Engineer: The target is chromosome partitioning protein: MTKIISFIGQKGGSGKSTIAVHFAMEALLSQEGCQVAIIDMDPQGSVLEWSRMRKDANPVVVSATAKTLEQTLKQAQEEGFDYVVVDTPGRQDTTLIELVSAMSDLILLPLRPSLFDVRAVAGTITLLNAKACKMRFLLSQTPARGNQVADAEAYCARAHSEVAITRSKIGYRTAFQKAMIDGQGVQEVGRDGKKGQLEIAGLFEEILDLLGN

The starting minibinder is: MIEEEIEELKEMMKEAARMIKEVEKMEDKTKDEEMQEELQEILKSLQSLIFILFSAIKKLKKKMRKE

Folding the sequences together gives this model.
Amino acid sequence: MTKIISFIGQKGGSGKSTIAVHFAMEALLSQEGCQVAIIDMDPQGSVLEWSRMRKDANPVVVSATAKTLEQTLKQAQEEGFDYVVVDTPGRQDTTLIELVSAMSDLILLPLRPSLFDVRAVAGTITLLNAKACKMRFLLSQTPARGNQVADAEAYCARAHSEVAITRSKIGYRTAFQKAMIDGQGVQEVGRDGKKGQLEIAGLFEEILDLLGN
Amino acid sequence: MIEEEIEELKEMMKEAARMIKEVEKMEDKTKDEEMQEELQEILKSLQSLIFILFSAIKKLKKKMRKE
Repeated sequence: MTKIISFIGQKGGSGKSTIAVHFAMEALLSQEGCQVAIIDMDPQGSVLEWSRMRKDANPVVVSATAKTLEQTLKQAQEEGFDYVVVDTPGRQDTTLIELVSAMSDLILLPLRPSLFDVRAVAGTITLLNAKACKMRFLLSQTPARGNQVADAEAYCARAHSEVAITRSKIGYRTAFQKAMIDGQGVQEVGRDGKKGQLEIAGLFEEILDLLGN
Repeated sequence: MIEEEIEELKEMMKEAARMIKEVEKMEDKTKDEEMQEELQEILKSLQSLIFILFSAIKKLKKKMRKE
């Protein structure tokens, strides 16, 4: 049965596309014979460009718009894909958010541990149908030190109590940026990618536990 | 050779993906509803082609491993 995981962000800078790509790569590389698709809804096509630089056809990257998303998801399901990762556009409207909420098994909301980002997500939460789909905040681009992560968690727990936060965090790491430029995942770049790879693997395991329950 | 066929199919997938982006741009710019419906049908066919090409590549790779 196809698992549909959608990444929604209010604006750029949270690493949404990078995390979506790496989640898809973890599914592909950690599970033998796994078929993975990424639906790239960004008008600039950044994930599609990443895939163009790859030698392997898996993960399959296909673009979609709000008008074609539902049909594209159904085609991937009919073709027996194990995972479909949806990278939503930076600008979202009510119709798209409702469609993604209805079709996804899980919605991930990457946020930097910034009060501006955490406050800005309120409008997105209002539009999402949390009762119809599981949602999780994912703190990303986290600093190595300081109180920012703890402060962001506390704020989300008070202000957005209906949406849980993942235990996994994705740190700020140049290895992610380099992998994206080269059409790779951090899982493929050796020692420089190891810390990022461990973070993505932990996230992937956490998400699988959520989907299995 | 099967290896050359697989690479050609991969190139066809990349071309289909590029065509989808071009048709999406056309759909976004056109105001004619009948034309928009035709472009959406074209998108459906191109998206289906990508998945079919991927399936063909998988079948060919299985044949290589059995040889």

Analyst: Every structure and effect here comes from a computational prediction of the interface, not a measurement.

Engineer: Binder A17 grazes target L48, K44 meets target Q71 and Q75, and F54 lies against target Q35, A57, N58, V60 and F81. Would I regret ordering A17I/K44L/F54H?

Analyst: No, predicted binding improves, making this mutant the template for further mutations. L44 adds packing on target T68, and H54 hydrogen-bonds to target Q35 and N58, perhaps suiting that polar edge. The pose also shifts, so credit is hard to assign.

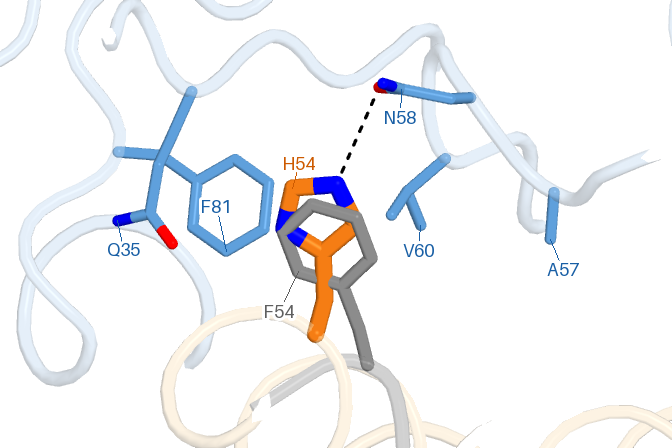
F54H near target Q35, N58 and F81, with the old side chain gray, the new orange and target residues blue. These views use one predicted model apiece and draw its polar contacts as dashes; the text goes by what most predictions agree on, which may be fewer bonds.

Engineer: Binder K21 sits against target R52, while Q47 touches target V62 and hydrogen-bonds to T72. Does K21I/Q47N make the binder stickier?

Analyst: Yes, stickier in the prediction, and it becomes the template. I21 packs against target L48, and N47 hydrogen-bonds to the target's S63 backbone. Removing a positive charge beside an arginine plausibly helps.

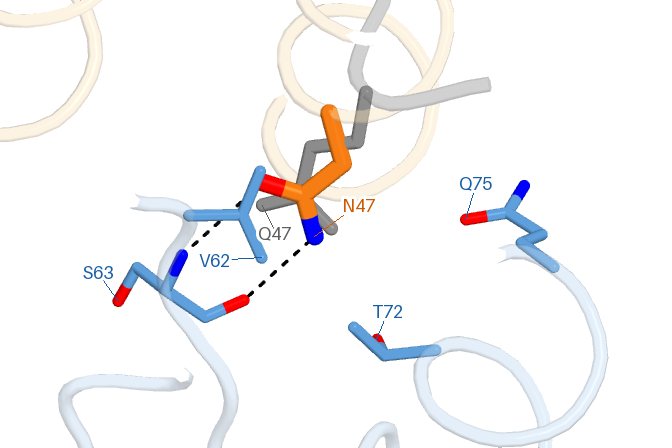
Q47N beside target V62, S63 and T72.

Engineer: Binder K10 forms a salt bridge with target D56, and L43 has no stable contact. What's your best estimate for K10A/L43A?

Analyst: Binding is preserved, by this estimate, and the template stays. A10 only brushes target A57, so that bridge seems dispensable.

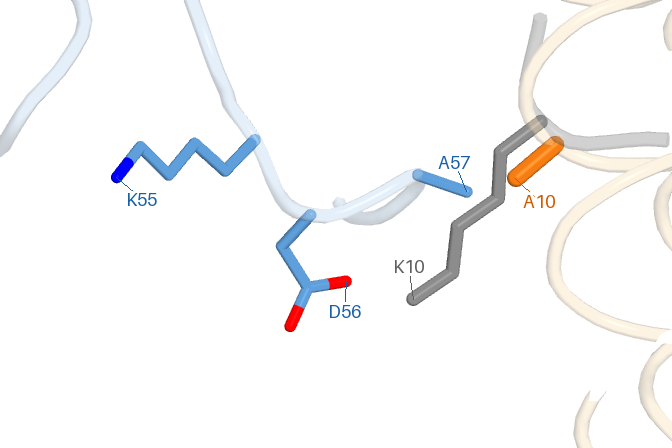
K10A beside target D56 and A57.

Engineer: Binder F51 nestles among target V60, V62, Q75, A76, E79 and F81. Binder S48 hydrogen-bonds to target Q75, and S55 grazes target E79. Is S48T/F51N/S55N an order I'd regret?

Analyst: Probably; predicted binding gets far worse. No reliable pose emerges, so the new contacts are unknown. A small polar residue may suit that largely hydrophobic patch poorly.

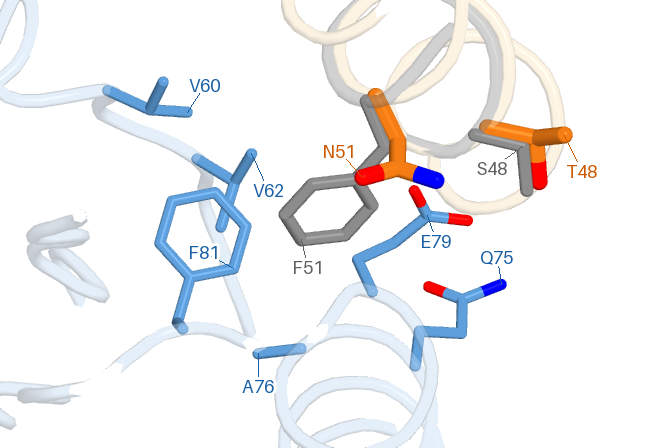
F51N/S48T overlaid on the template's pose, near target V62, Q75 and F81.

Engineer: Binder I21 touches target L48, N47 meets target V62 and S63, and F51 covers that patch. Is I21L/N47R/F51W stickier?

Analyst: No, it's predicted to be far less sticky. R47 hydrogen-bonds to target S63 and W51 to target Q75, but binder I20, L44 and S48 lose contacts. The larger side chains may disturb the surrounding fit.

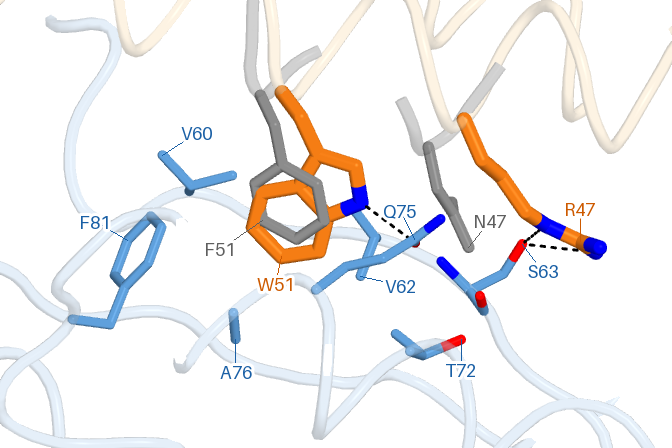
F51W/N47R near target V62, S63 and Q75.

Engineer: Binder I17 rests on target L48 and R52, and L44 on target T68 and Q71. Does I17M/L44Y strengthen, weaken or preserve binding?

Analyst: Weakens it greatly, by this estimate. M17 adds target S51, while Y44 loses target T68. Those modest changes don't explain so large a drop.

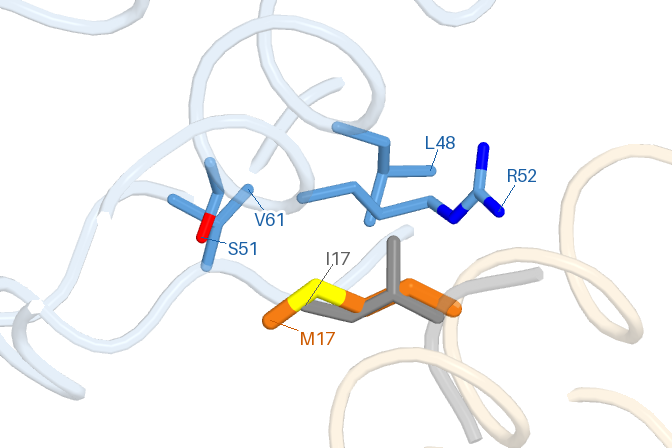
I17M among target L48, S51 and R52.

Engineer: Binder K10 pairs with target D56, and N47 bonds to the target's S63 backbone. Would I regret K10R/N47H?

Analyst: Probably; computed binding is much worse. R10 switches to the target's K55 backbone, and H47 gains contacts with target S63. Since losing K10 was tolerated earlier, I suspect histidine fits poorly, though it isn't isolated.

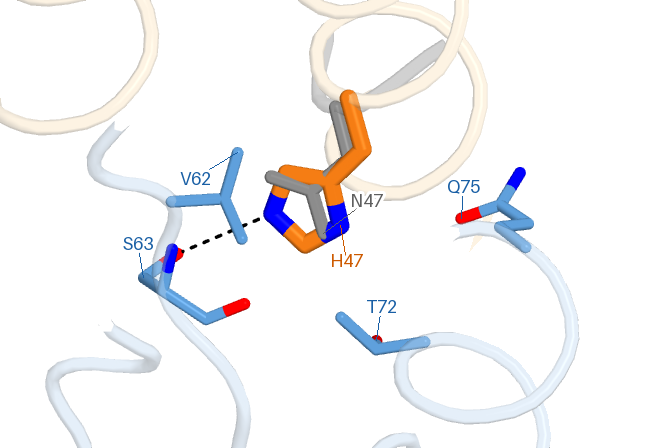
N47H beside target V62 and S63.

Engineer: Binder I20 touches target L48, E24 hydrogen-bonds to target S63, and Q40 skims target T65, K67 and T68. Does I20Y/E24D/Q40A add stickiness?

Analyst: No, predicted stickiness falls sharply. Y20 bonds to the target's S63 backbone, D24 disengages, and binder K10, K14 and I17 lose contacts. Tyrosine's bulk may unsettle the first helix.

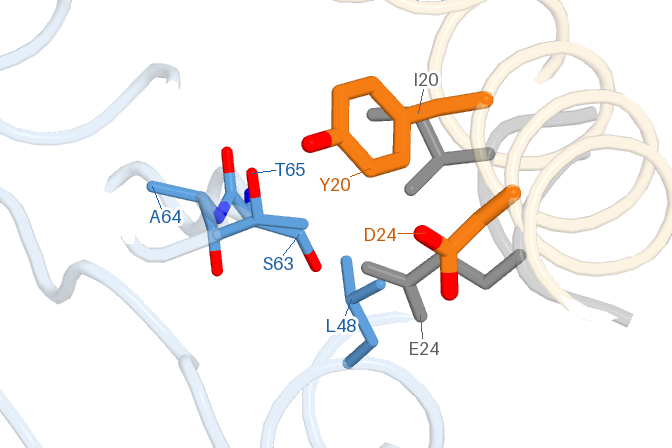
I20Y/E24D near target L48, S63 and T65.

Engineer: Binder E24 and N47 both hydrogen-bond to target S63. Your estimate for E24Q/N47T?

Analyst: Predicted binding is preserved, and the template stays. Both bonds disappear while T47 still touches target V62, suggesting neither is essential.

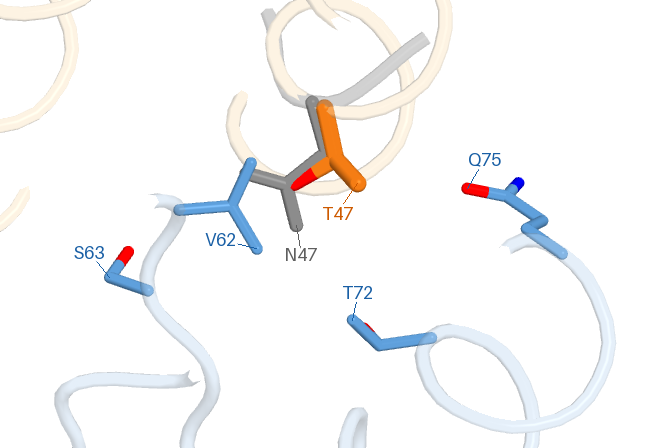
N47T beside target V62 and S63.

Engineer: Binder L44 lies on target T68 and Q71, and F51 fills the patch around target F81. Would ordering L44S/F51L be a mistake?

Analyst: Probably; modelled binding gets far worse. S44 hardly reaches target Q71, and L51 loses target V60, A76 and E79. Reduced hydrophobic coverage is the likely cost.

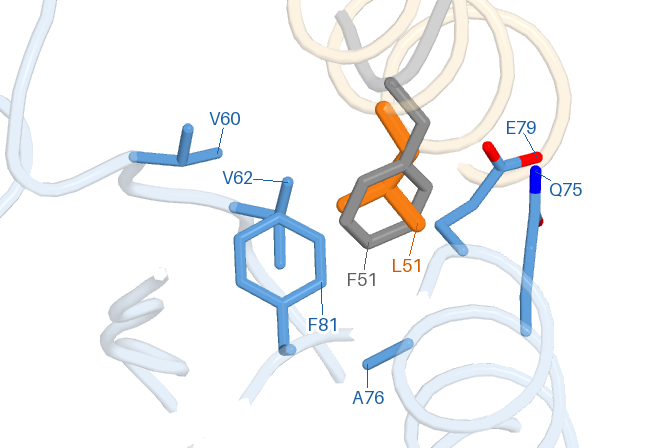
F51L among target V60, V62 and F81.

Engineer: Binder I17 contacts target L48 and R52, while S55 and I57 graze target E79 and A57, respectively. Is I17V/S55A/I57L stickier?

Analyst: No, about equally sticky as modelled, so it isn't kept. V17 retains target L48, and the other two remain peripheral. A smaller branched residue apparently suffices at 17.

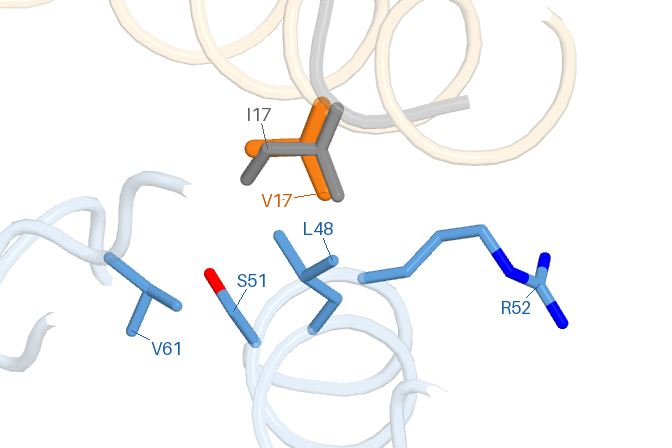
I17V near target L48 and R52.

Engineer: Binder I17 and R18 both touch target R52, and F51 occupies the hydrophobic patch. Which way does I17V/R18Y/F51H move binding?

Analyst: It weakens greatly, by this estimate. V17 and Y18 keep those positions' contacts, but H51 retains only target E79 and F81. Since I17V was tolerated before, the smaller, more polar ring at 51 is my main suspect.

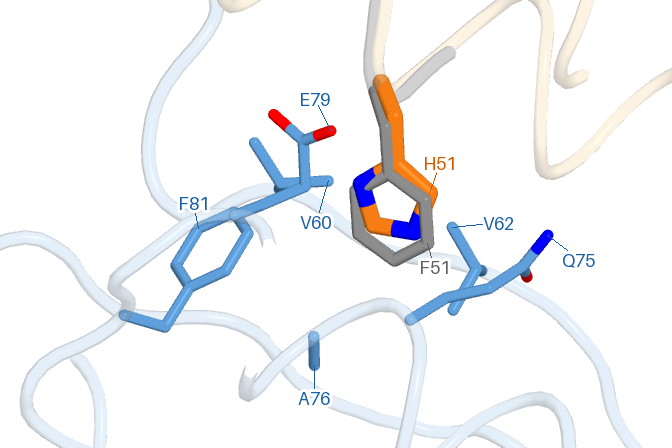
F51H among target V60, V62, E79 and F81.

Engineer: Binder K10 pairs with target D56, and M13 leans on target A57. Would I regret K10I/M13Y?

Analyst: No, predicted binding improves, and this becomes the template. I10 packs against target D56, which now pairs with binder K61. Y13 keeps target A57 and hydrogen-bonds to target S51 and the V61 backbone. Tyrosine may help by combining packing with a hydroxyl that can donate and accept bonds.

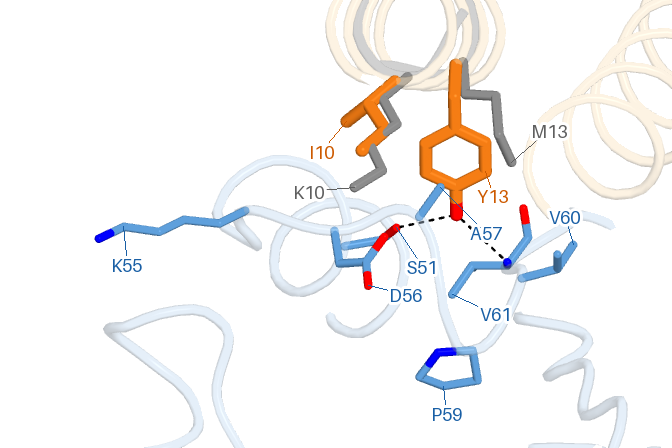
M13Y/K10I near target S51, D56, A57 and V61.

Engineer: Binder E24 and N47 bond to target S63, and L44 touches target T68 and Q71. Does E24D/L44F/N47T stick better?

Analyst: No, about equally in the prediction, so the template stands. D24 keeps the bond, F44 keeps both partners, and T47 lies against target V62 and Q75. These substitutes seem to fill similar roles.

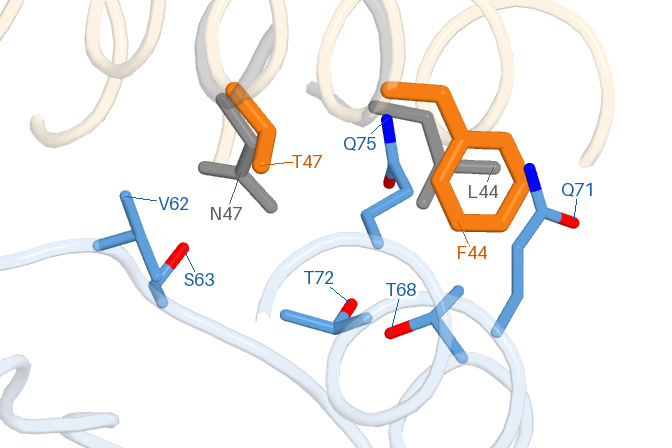
L44F/N47T near target V62, T68 and Q71.

Engineer: Binder I17 touches target L48, R52 and V61, F51 covers its patch, and K58 hydrogen-bonds to target Q35. What do you expect from I17R/F51A/K58M?

Analyst: Much weaker binding, by this estimate. A51 reaches only target F81, R17 lies against target R52, M58 moves to target N58, and binder Y13 loses both hydrogen bonds. An emptied patch and neighboring positive charges could both contribute.

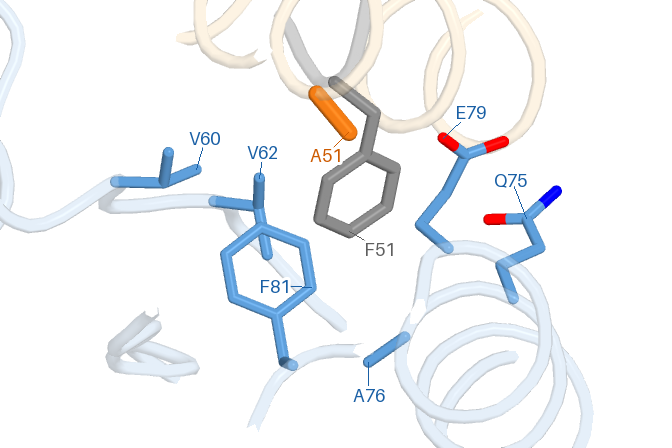
F51A among target V60, V62 and F81.

Engineer: Binder E24 bonds to target S63, while binder I52 and S55 lack lasting contacts. Is E24V/I52A/S55K something I'd regret?

Analyst: No, computed binding improves, giving a new template. Binder V24 and D28 pack against target P43, K55 forms a salt bridge with target E79, and A52 stays uninvolved. The packing, the charge pairing or both could be responsible.

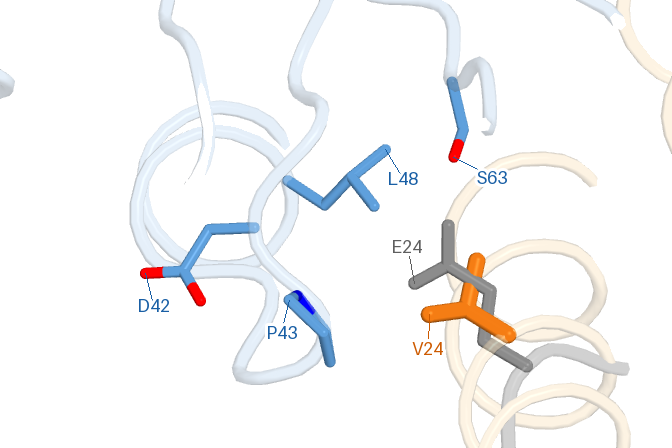
E24V near target P43 and S63.

Engineer: Binder D28 touches target P43, K61 pairs with target D56, and binder E33 has no regular partner. Is D28E/E33D/K61R stickier?

Analyst: No, predicted stickiness is about the same, and the template stays. E28 and R61 keep the same partners, as might be expected of swaps that conserve charge.

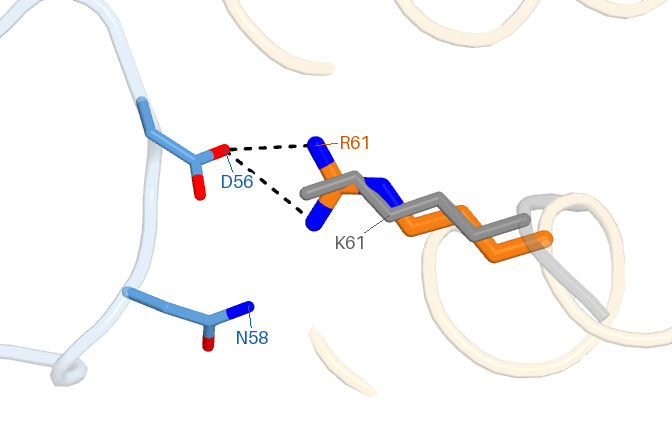
K61R beside target D56 and N58.

Engineer: Which design comes out best overall?

Analyst: The one carrying K10I/M13Y/A17I/K21I/E24V/K44L/Q47N/I52A/F54H/S55K, predicted to bind far better than the start: MIEEEIEELIEMYKEAIRMIIEVVKMEDKTKDEEMQEELQEILLSLNSLIFALHKAIKKLKKKMRKE

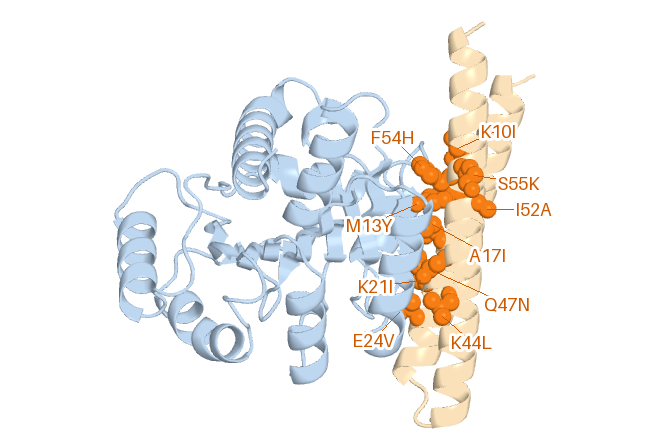
The final complex, with the target pale blue, the binder pale orange and mutated side chains as orange spheres.

Engineer: What does this target want from a binder?

Analyst: On the binder's second helix, the predictions favor phenylalanine at 51, covering the patch around target V60, V62 and F81. Around it they favor leucine or phenylalanine at 44, compact asparagine or threonine at 47, histidine at 54, and positive charges at 55 and 61 facing target E79 and D56.

On the first helix, they favor tyrosine at 13 for hydrogen bonding, branched hydrophobic residues at 17, 20 and 21 around target L48, and valine at 24 against target P43.

They argue against replacing binder F51, putting arginine or histidine at 47, or placing positive charge at 17 or 21 near target R52. Every mutant combines mutations, so these preferences remain inferences.